Designing a minibinder against a MarR family regulator

The target, a MarR family winged helix-turn-helix transcriptional regulator from Nocardioidaceae: MTSMTAFTQTPAWTLATALGRYEQTRREVEVASTLGRAELRLMWLLAQGDPMTLRDVADHLGLEQSTVNRQVNTALEAGLVRRFRAPGCSVYQIEVTEHGAQLFSEDAAWNLGLLDKALAALPPEQRITFPALLSEFVEAYAHALTSSHPAGQVSTRP

The starting binder, 92 residues long: MEEVLERFAKESGVSPGQARLQREIIADVKELERVPPSSSSAVIKRLEEHVAKYHAALIYFALTGRLPPERFERLLEILEAIKEFIEEKRRE

The two are predicted to dock like this:
């Protein structure tokens, strides 16, 4: 059994602390964004260019219909999305507007700029290596979760 | 502009929506080449909307790893050329 004191001397502890600070900063970036958190999630879903029904949105975001209705209505009022019915379709769909697309693109560029500034604090040779290693770690972390605690052990038939 | 559109037309879409926007942009640019300056305002507005939506889609696909960097750069260059063409037509 590993004591908590033993963990403070490991790279895992350093990483956990860094990730905690990152999450706090990420939330602050969202507050500073022109788009609110709900609007950003919706824009990320719609930016690919295919219209979606409210049900599609609810399913993708894992939200109750009433919550999706409110978030979409806020986005409609802000001019970020529009609602329409395609010919021969009985249900409304939503899609990003020109204004919404521009704000999404600007917010993405702004976030990339923040990342670029942060990377500039690293030695030049590490600015490429660190994102690559982080990408590998993220995949391994997700795999470690799945391998450690599969609730109801899902069949992994080939 | 014909050369730009030929390069654009050779690019495949990553999604049905992106492919549709690509076709609409090509059609809009061709229409803008044909119409007199007195009739260009509506075409410009439509083209600008399609370009903005296409640009957002490019960013989405690039950041989700579904569009290689070299393709992203080529498509951005094409969009910049189209934006420059729009500004030329707006000044007429």
């Amino acid at each position: 059994m590993t004591s908590m004191t033993a963990f403070t001397q490991t790279p895992a502890w350093t990483l956990a602390t860094a990730l905690g600070r990152y999450e706090q900063t990420r939330r602050e970036v969202e507050v500073a964004s022109t788009l609110g958190r709900a609007e950003l999630r919706l824009m990320w879903l719609l930016a690919q260019g295919d219209p979606m029904t409210l049900r599609d949105v609810a399913d993708h975001l894992g939200l109750e219909q009433s919550t999706v209705n409110r978030q979409v209505n806020t986005a409609l009022e802000a001019g970020l999305v529009r609602r329409f019915r395609a010919p021969g379709c009985s249900v409304y769909q939503i899609e990003v507007t020109e204004h919404g697309a521009q704000l999404f693109s600007e917010d993405a560029a702004w976030n990339l700029g923040l990342l670029d500034k942060a990377l500039a604090a690293l030695p030049p040779e590490q600015r490429i290596t660190f994102p690559a290693l982080l990408s590998e770690f993220v995949e391994a972390y997700a795999h470690a979760l799945t391998s450690s605690h599969p609730a109801g052990q899902v069949s992994t038939r080939p | 502009m014909e050369e730009v559109l030929e390069r654009f037309a050779k690019e495949s879409g990553v999604s049905p929506g992106q492919a549709r926007l690509q076709r609409e942009i090509i059609a809009d640019v061709k229409e803008l080449e044909r119409v007199p300056p007195s009739s260009s305002s509506a075409v410009i507005k439509r083209l600008e909307e399609h370009v903005a939506k296409y640009h957002a889609a490019l960013i989405y696909f690039a950041l989700t790893g579904r569009l290689p960097p070299e393709r992203f750069e080529r498509l951005l260059e094409i969009l910049e050329a189209i934006k420059e063409f729009i500004e030329e037509k707006r000044r007429e």

The site has a hydrophobic end, around target Trp44 and Phe104, and a charged end, around target Arg82, Glu95 and Glu98. The binder's third helix spans both, with Ala56, Ile59, Tyr60 and Leu63 at the first and Glu48, Glu49 and Lys53 at the second. Binder Ser15, Gly17 and Arg20, in or just before the second helix, hydrogen-bond to the target stretch from Gln48 to Asp50.

All structures and binding effects here are computed, and none has been tested by experiment. Each mutant carries swaps in the binder and is compared with the working design, the best so far.

1. Swapping glutamate 49 to serine and leucine 63 to histidine gives a mutant predicted to bind far worse. Ser49 still rests against target Glu98 but loses the salt bridge to Arg82. His63 stays on target Trp44, though it is more polar than leucine. Elsewhere, binder Ile59 gains contact with target Ala108, while binder Tyr60 leaves target Phe104. Either swap could be responsible.

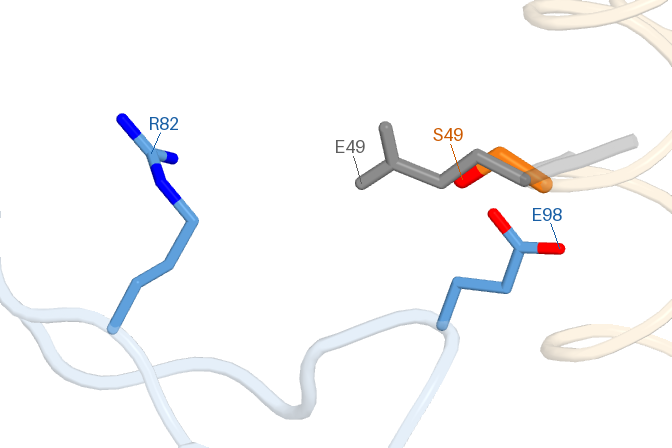
Binder glutamate 49 to serine, with the old side chain gray, the new one orange, and target Arg82 and Glu98 blue. The close-ups each come from a single predicted structure, whose polar contacts are dashed; the text goes by what most predictions agree on, which may be fewer bonds.

2. With lysine 53 to tyrosine, alanine 56 to arginine and tyrosine 60 to glutamate, predicted binding is far worse. The model cannot place this mutant reliably, so only the old contacts offer clues. Tyrosine cannot replace the lysine's salt bridge to target Glu95, and the other swaps put charges where the binder meets target Phe104, probably a costly place to bury them.

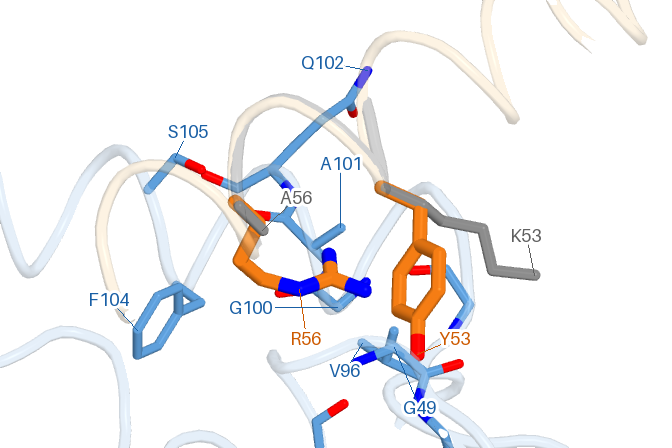
Lysine 53 to tyrosine and alanine 56 to arginine, overlaid on the earlier pose near target Val96, Ala101 and Phe104.

3. Glutamate 49 to arginine, paired with lysine 53 to asparagine, is predicted to bind much worse. No dependable complex emerges. The original residues form salt bridges with target Arg82 and Glu95, respectively, so reversing one charge and removing the other plausibly undoes both pairings.

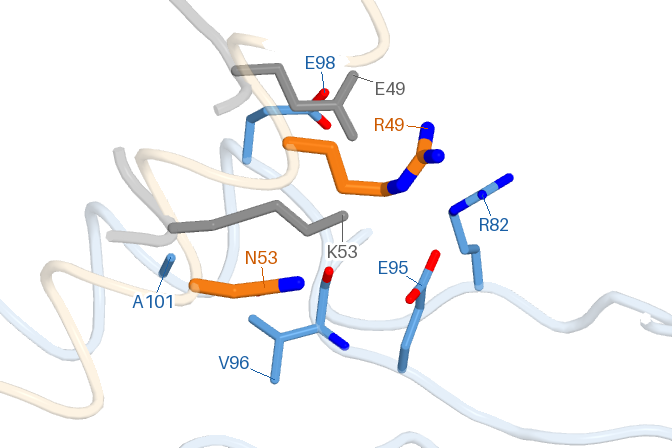
Lysine 53 to asparagine and glutamate 49 to arginine, beside target Arg82, Glu95 and Glu98.

4. Changing glutamate 49 to valine and lysine 53 to arginine leaves predicted binding about the same, and the working design stays. Arg53 keeps the salt bridge to target Glu95, lies against that residue, and adds a hydrogen bond to the backbone of target Val96. Val49 touches target Glu98 but cannot pair with Arg82. A gain and a loss may be cancelling.

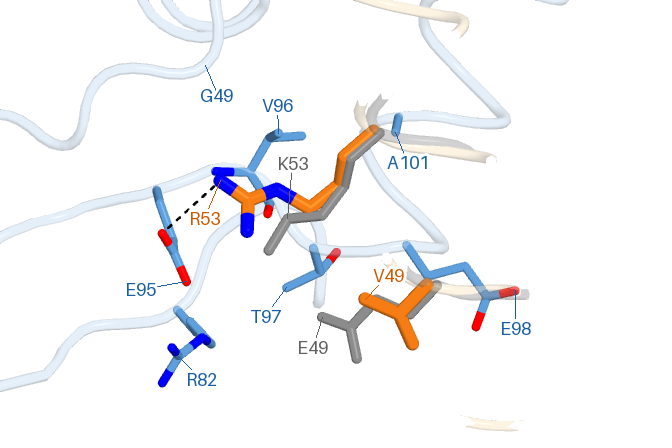
Lysine 53 to arginine and glutamate 49 to valine, with target Arg82, Glu95, Val96 and Glu98.

5. The mutant carrying leucine 63 to tyrosine and threonine 64 to methionine is predicted to bind far worse. In the working design, Leu63 sits against target Trp44 and Thr64 only grazes it. Two larger side chains may crowd that ring, but the mutant's placement is too uncertain to tell.

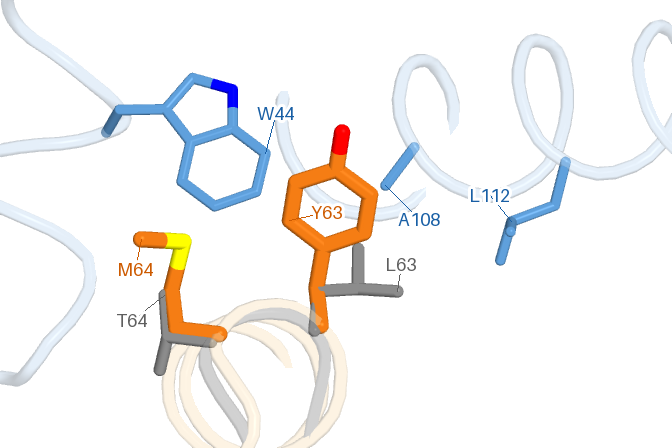
Leucine 63 to tyrosine and threonine 64 to methionine, overlaid on the earlier pose near target Trp44, Ala108 and Leu112.

6. Glutamate 48 to serine together with lysine 53 to arginine is predicted to bind better, and this mutant becomes the working design. Ser48 removes a negative charge near target Glu98, which binder Ala52 now contacts. Arg53 pairs with target Glu95, hydrogen-bonds to the Val96 backbone and lies along Thr97, though it remains near the positive Arg82. Reduced repulsion at position 48 and arginine's extra hydrogen bond may both help.

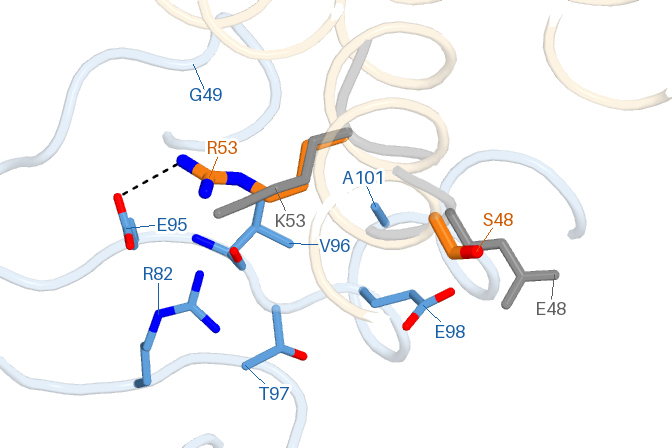
Lysine 53 to arginine and glutamate 48 to serine, with target Glu95, Val96, Thr97 and Glu98.

7. Swapping glutamate 49 to aspartate, alanine 56 to leucine and tyrosine 60 to phenylalanine makes predicted binding far worse. Asp49 keeps the bridge to target Arg82 and bonds to the Glu98 backbone, but brings its charge close to that glutamate. Leu56 extends to target Ala47 and Val96, while binder Phe60 and Ile59 lose target Phe104, and binder Ala57 loses target Gln48. The larger leucine may be wedging the helix away, although no swap is isolated.

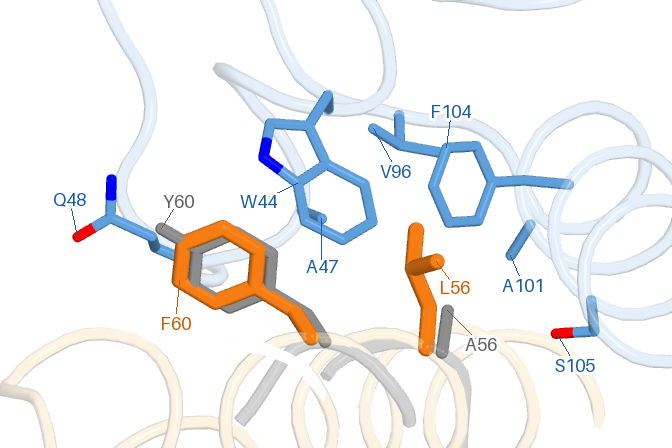
Alanine 56 to leucine and tyrosine 60 to phenylalanine, among target Trp44, Ala47, Val96 and Phe104.

8. A mutant with serine 48 to tryptophan, histidine 55 to alanine and alanine 57 to tyrosine is predicted to bind far worse. It has no trustworthy docked position. Beforehand, Ser48 and His55 only brush the target, whereas Ala57 sits directly against target Gln48, where a tyrosine ring may not fit.

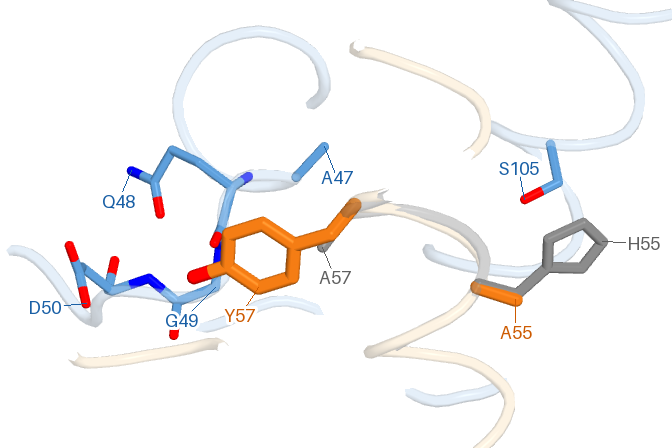
Alanine 57 to tyrosine and histidine 55 to alanine, overlaid on the earlier pose near target Gln48 and Ser105.

9. After arginine 20 to leucine and phenylalanine 61 to glycine, the design is predicted to bind much worse. In the working design, Arg20 skims the target loop from Gly49 to Pro51, and Phe61 covers target Gln48. Neither replacement holds a lasting contact. Glycine also tends to destabilize helices, which could add to the cost.

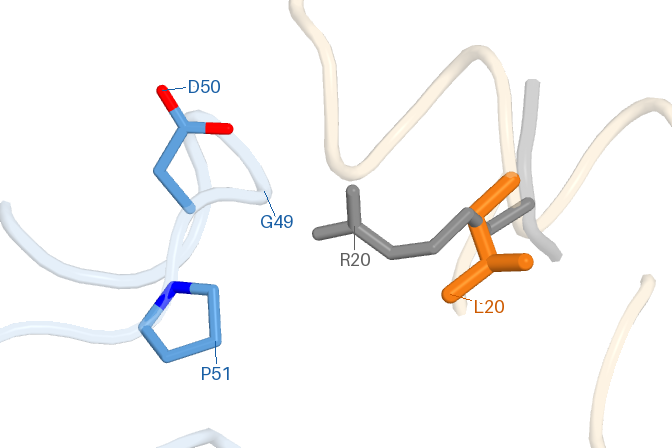
Arginine 20 to leucine, beside target Gly49, Asp50 and Pro51.

10. Glutamate 49 to asparagine with threonine 64 to isoleucine is predicted to bind about as well as the working design, and is not kept. Asn49 still meets target Glu98, and Ile64 only grazes target Trp44, as threonine does. The salt bridge to target Arg82 disappears with little net effect, suggesting that it is dispensable.

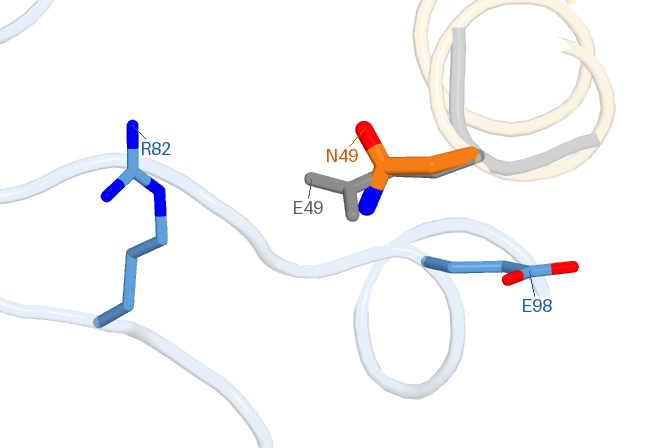
Glutamate 49 to asparagine, beside target Arg82 and Glu98.

11. Combining glutamine 18 to proline, glutamate 49 to serine and histidine 55 to lysine yields a mutant predicted to bind better, and all three swaps carry forward. Each new residue makes only glancing contact, and the bridge to target Arg82 is gone. Binder Arg20 and Ala57 gain hydrogen bonds to the backbones of target Gly49 and Ala47, respectively, while binder Ser15 loses its bond to target Gln48. Binder Arg53 is no longer close to target Arg82. The benefit may thus come from a small resettling of the interface. Because Ser49 is tolerated here, His63 becomes the likelier cause of the loss in mutant 1.

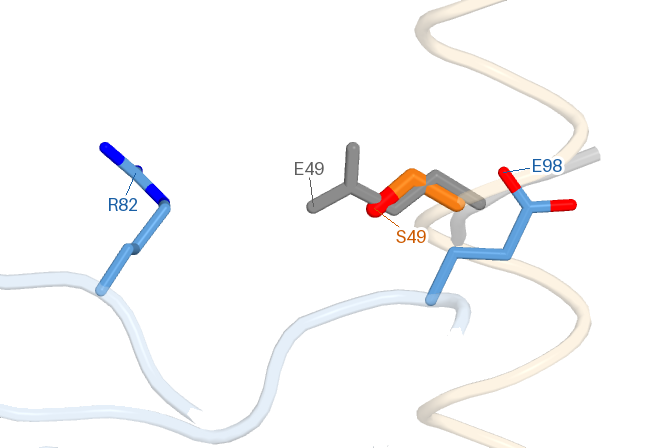
Glutamate 49 to serine, beside target Arg82 and Glu98.

12. With glycine 17 to serine, alanine 56 to leucine and alanine 57 to leucine, the binder is predicted to bind far worse. Its position cannot be modeled with confidence. All three original residues are small and approach the target closely: Gly17 and Ala57 bond through their backbones to target Asp50 and Ala47, and Ala56 nestles against target Ala101 and Phe104. Added bulk probably obstructs that approach.

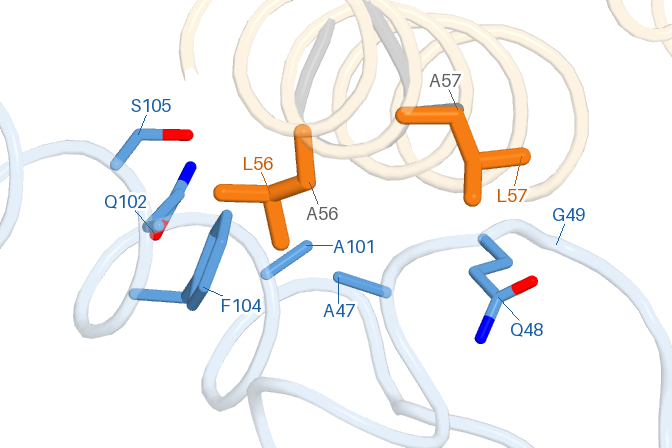
Alanine 56 to leucine and alanine 57 to leucine, overlaid on the earlier pose near target Ala47, Gln48, Ala101 and Phe104.

13. Arginine 7 to lysine plus leucine 63 to lysine is predicted to bind far worse. No reliable arrangement is found. Arg7, in the first helix, has no stable contact with the target, whereas Leu63 lies against target Trp44 and Leu112. A charge on that hydrophobic patch is the more plausible cause.

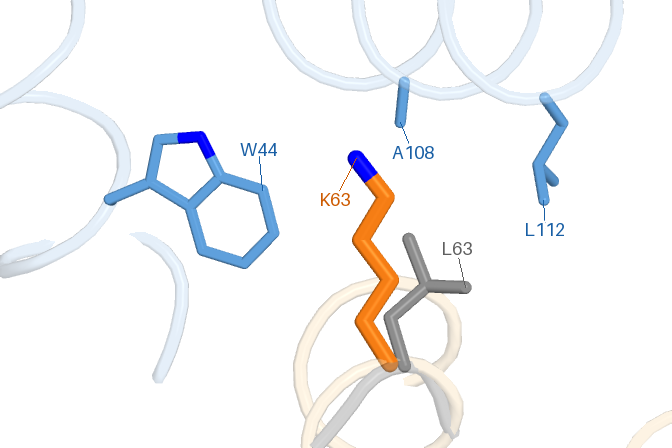
Leucine 63 to lysine, overlaid on the earlier pose near target Trp44, Ala108 and Leu112.

14. The mutant carrying glutamate 2 to arginine and tyrosine 60 to valine is predicted to bind better and takes over as the working design. Val60 keeps target Trp44 and Gln48 and adds Phe104, although binder Leu63 loses target Leu112. A compact hydrophobic side chain may fit better between the target's rings. Position 2, in the first helix, makes no persistent contact before or after, but an indirect contribution remains possible.

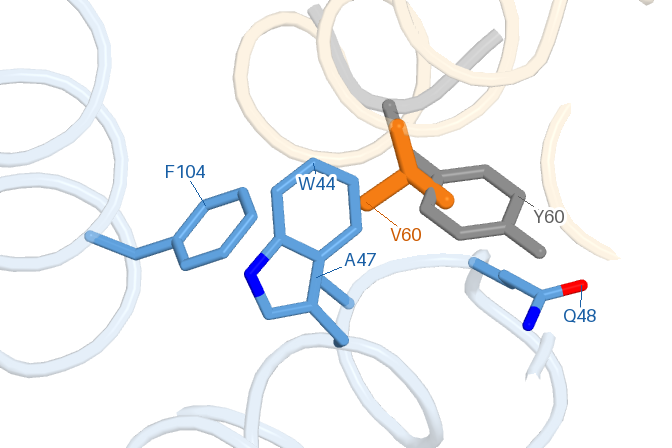
Tyrosine 60 to valine, among target Trp44, Ala47, Gln48 and Phe104.

15. Changing proline 16 to leucine and arginine 53 to isoleucine worsens predicted binding. Ile53 still touches target Thr97 but can form neither the salt bridge to Glu95 nor the hydrogen bond to Val96. Binder Gly17 and Arg20 also lose their bonds to the target loop, perhaps because replacing the proline alters the start of the second helix.

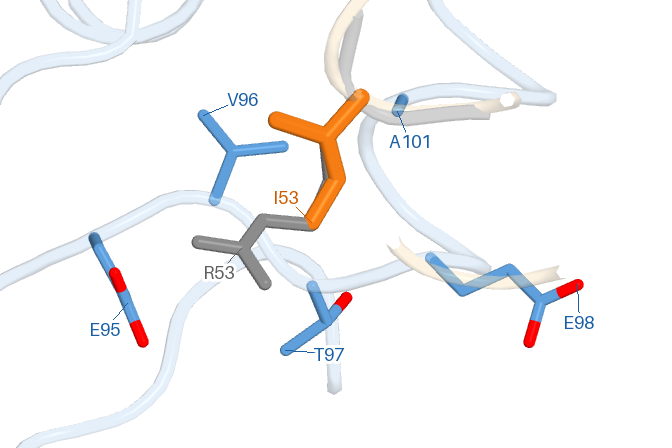
Arginine 53 to isoleucine, with target Glu95, Val96 and Thr97.

16. Arginine 20 to leucine, arginine 53 to histidine and phenylalanine 61 to tyrosine give a mutant predicted to bind worse. His53 and Tyr61 find hydrogen bonds to the backbones of target Ala47 and Gln48, respectively. However, position 53 gives up target Glu95, Val96 and Thr97, and the second helix loses its bonds to target Gly49 and Asp50. The new bonds apparently do not make up for the old.

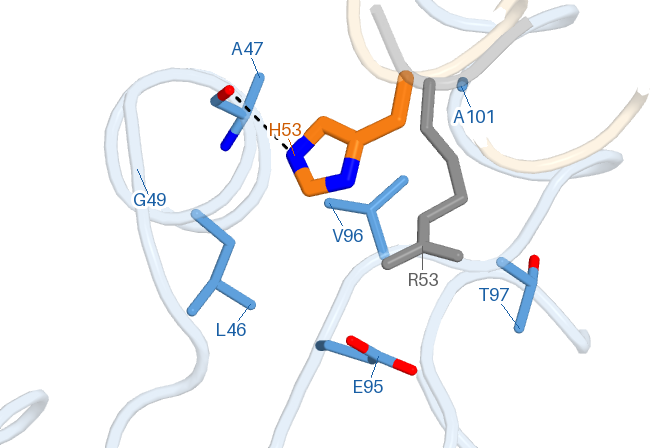
Arginine 53 to histidine, with target Ala47, Glu95, Val96 and Thr97.

The best design overall is mutant 14, which has a confidently modeled interface and is predicted to bind far better than the start. It carries glutamate 2 to arginine, glutamine 18 to proline, glutamate 48 to serine, glutamate 49 to serine, lysine 53 to arginine, histidine 55 to lysine and tyrosine 60 to valine.

Its sequence: MREVLERFAKESGVSPGPARLQREIIADVKELERVPPSSSSAVIKRLSSHVARYKAALIVFALTGRLPPERFERLLEILEAIKEFIEEKRRE

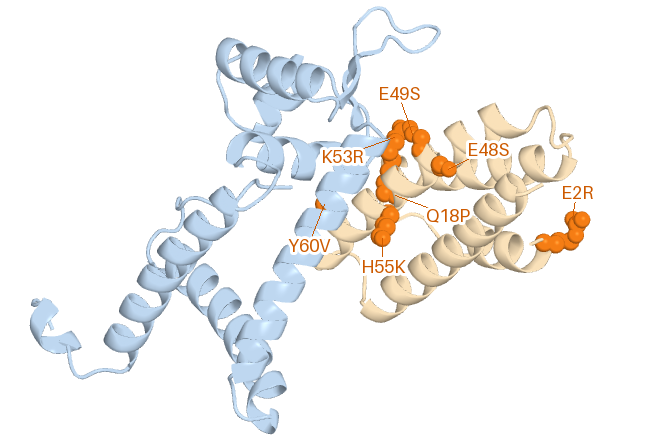
The final complex, with the target pale blue, the binder pale orange, and side chains that differ from the start as orange spheres.

Because every mutant combines swaps, the preferences at single positions are inferences. At the charged end, the predictions favor arginine at binder position 53, where it reaches both target Glu95 and the Val96 backbone. They also favor small neutral residues at binder positions 48 and 49, beside target Glu98. A salt bridge to target Arg82 appears optional.

At the hydrophobic end, the predictions favor aliphatic side chains: binder Ile59, Val60 and Leu63 together cover target Trp44 and Phe104. Alanines at binder positions 56 and 57 seem to let the helix sit close, while binder Phe61 rests on target Gln48 and binder Arg66 hydrogen-bonds to it. Binder Gly17 and Arg20 hold the neighboring target loop through hydrogen bonds.

The predictions argue against bulk at binder positions 56 and 57, charged or polar aromatic residues at 63, loss of the positive charge at 53, and stripping away the contacts of Arg20 and Phe61.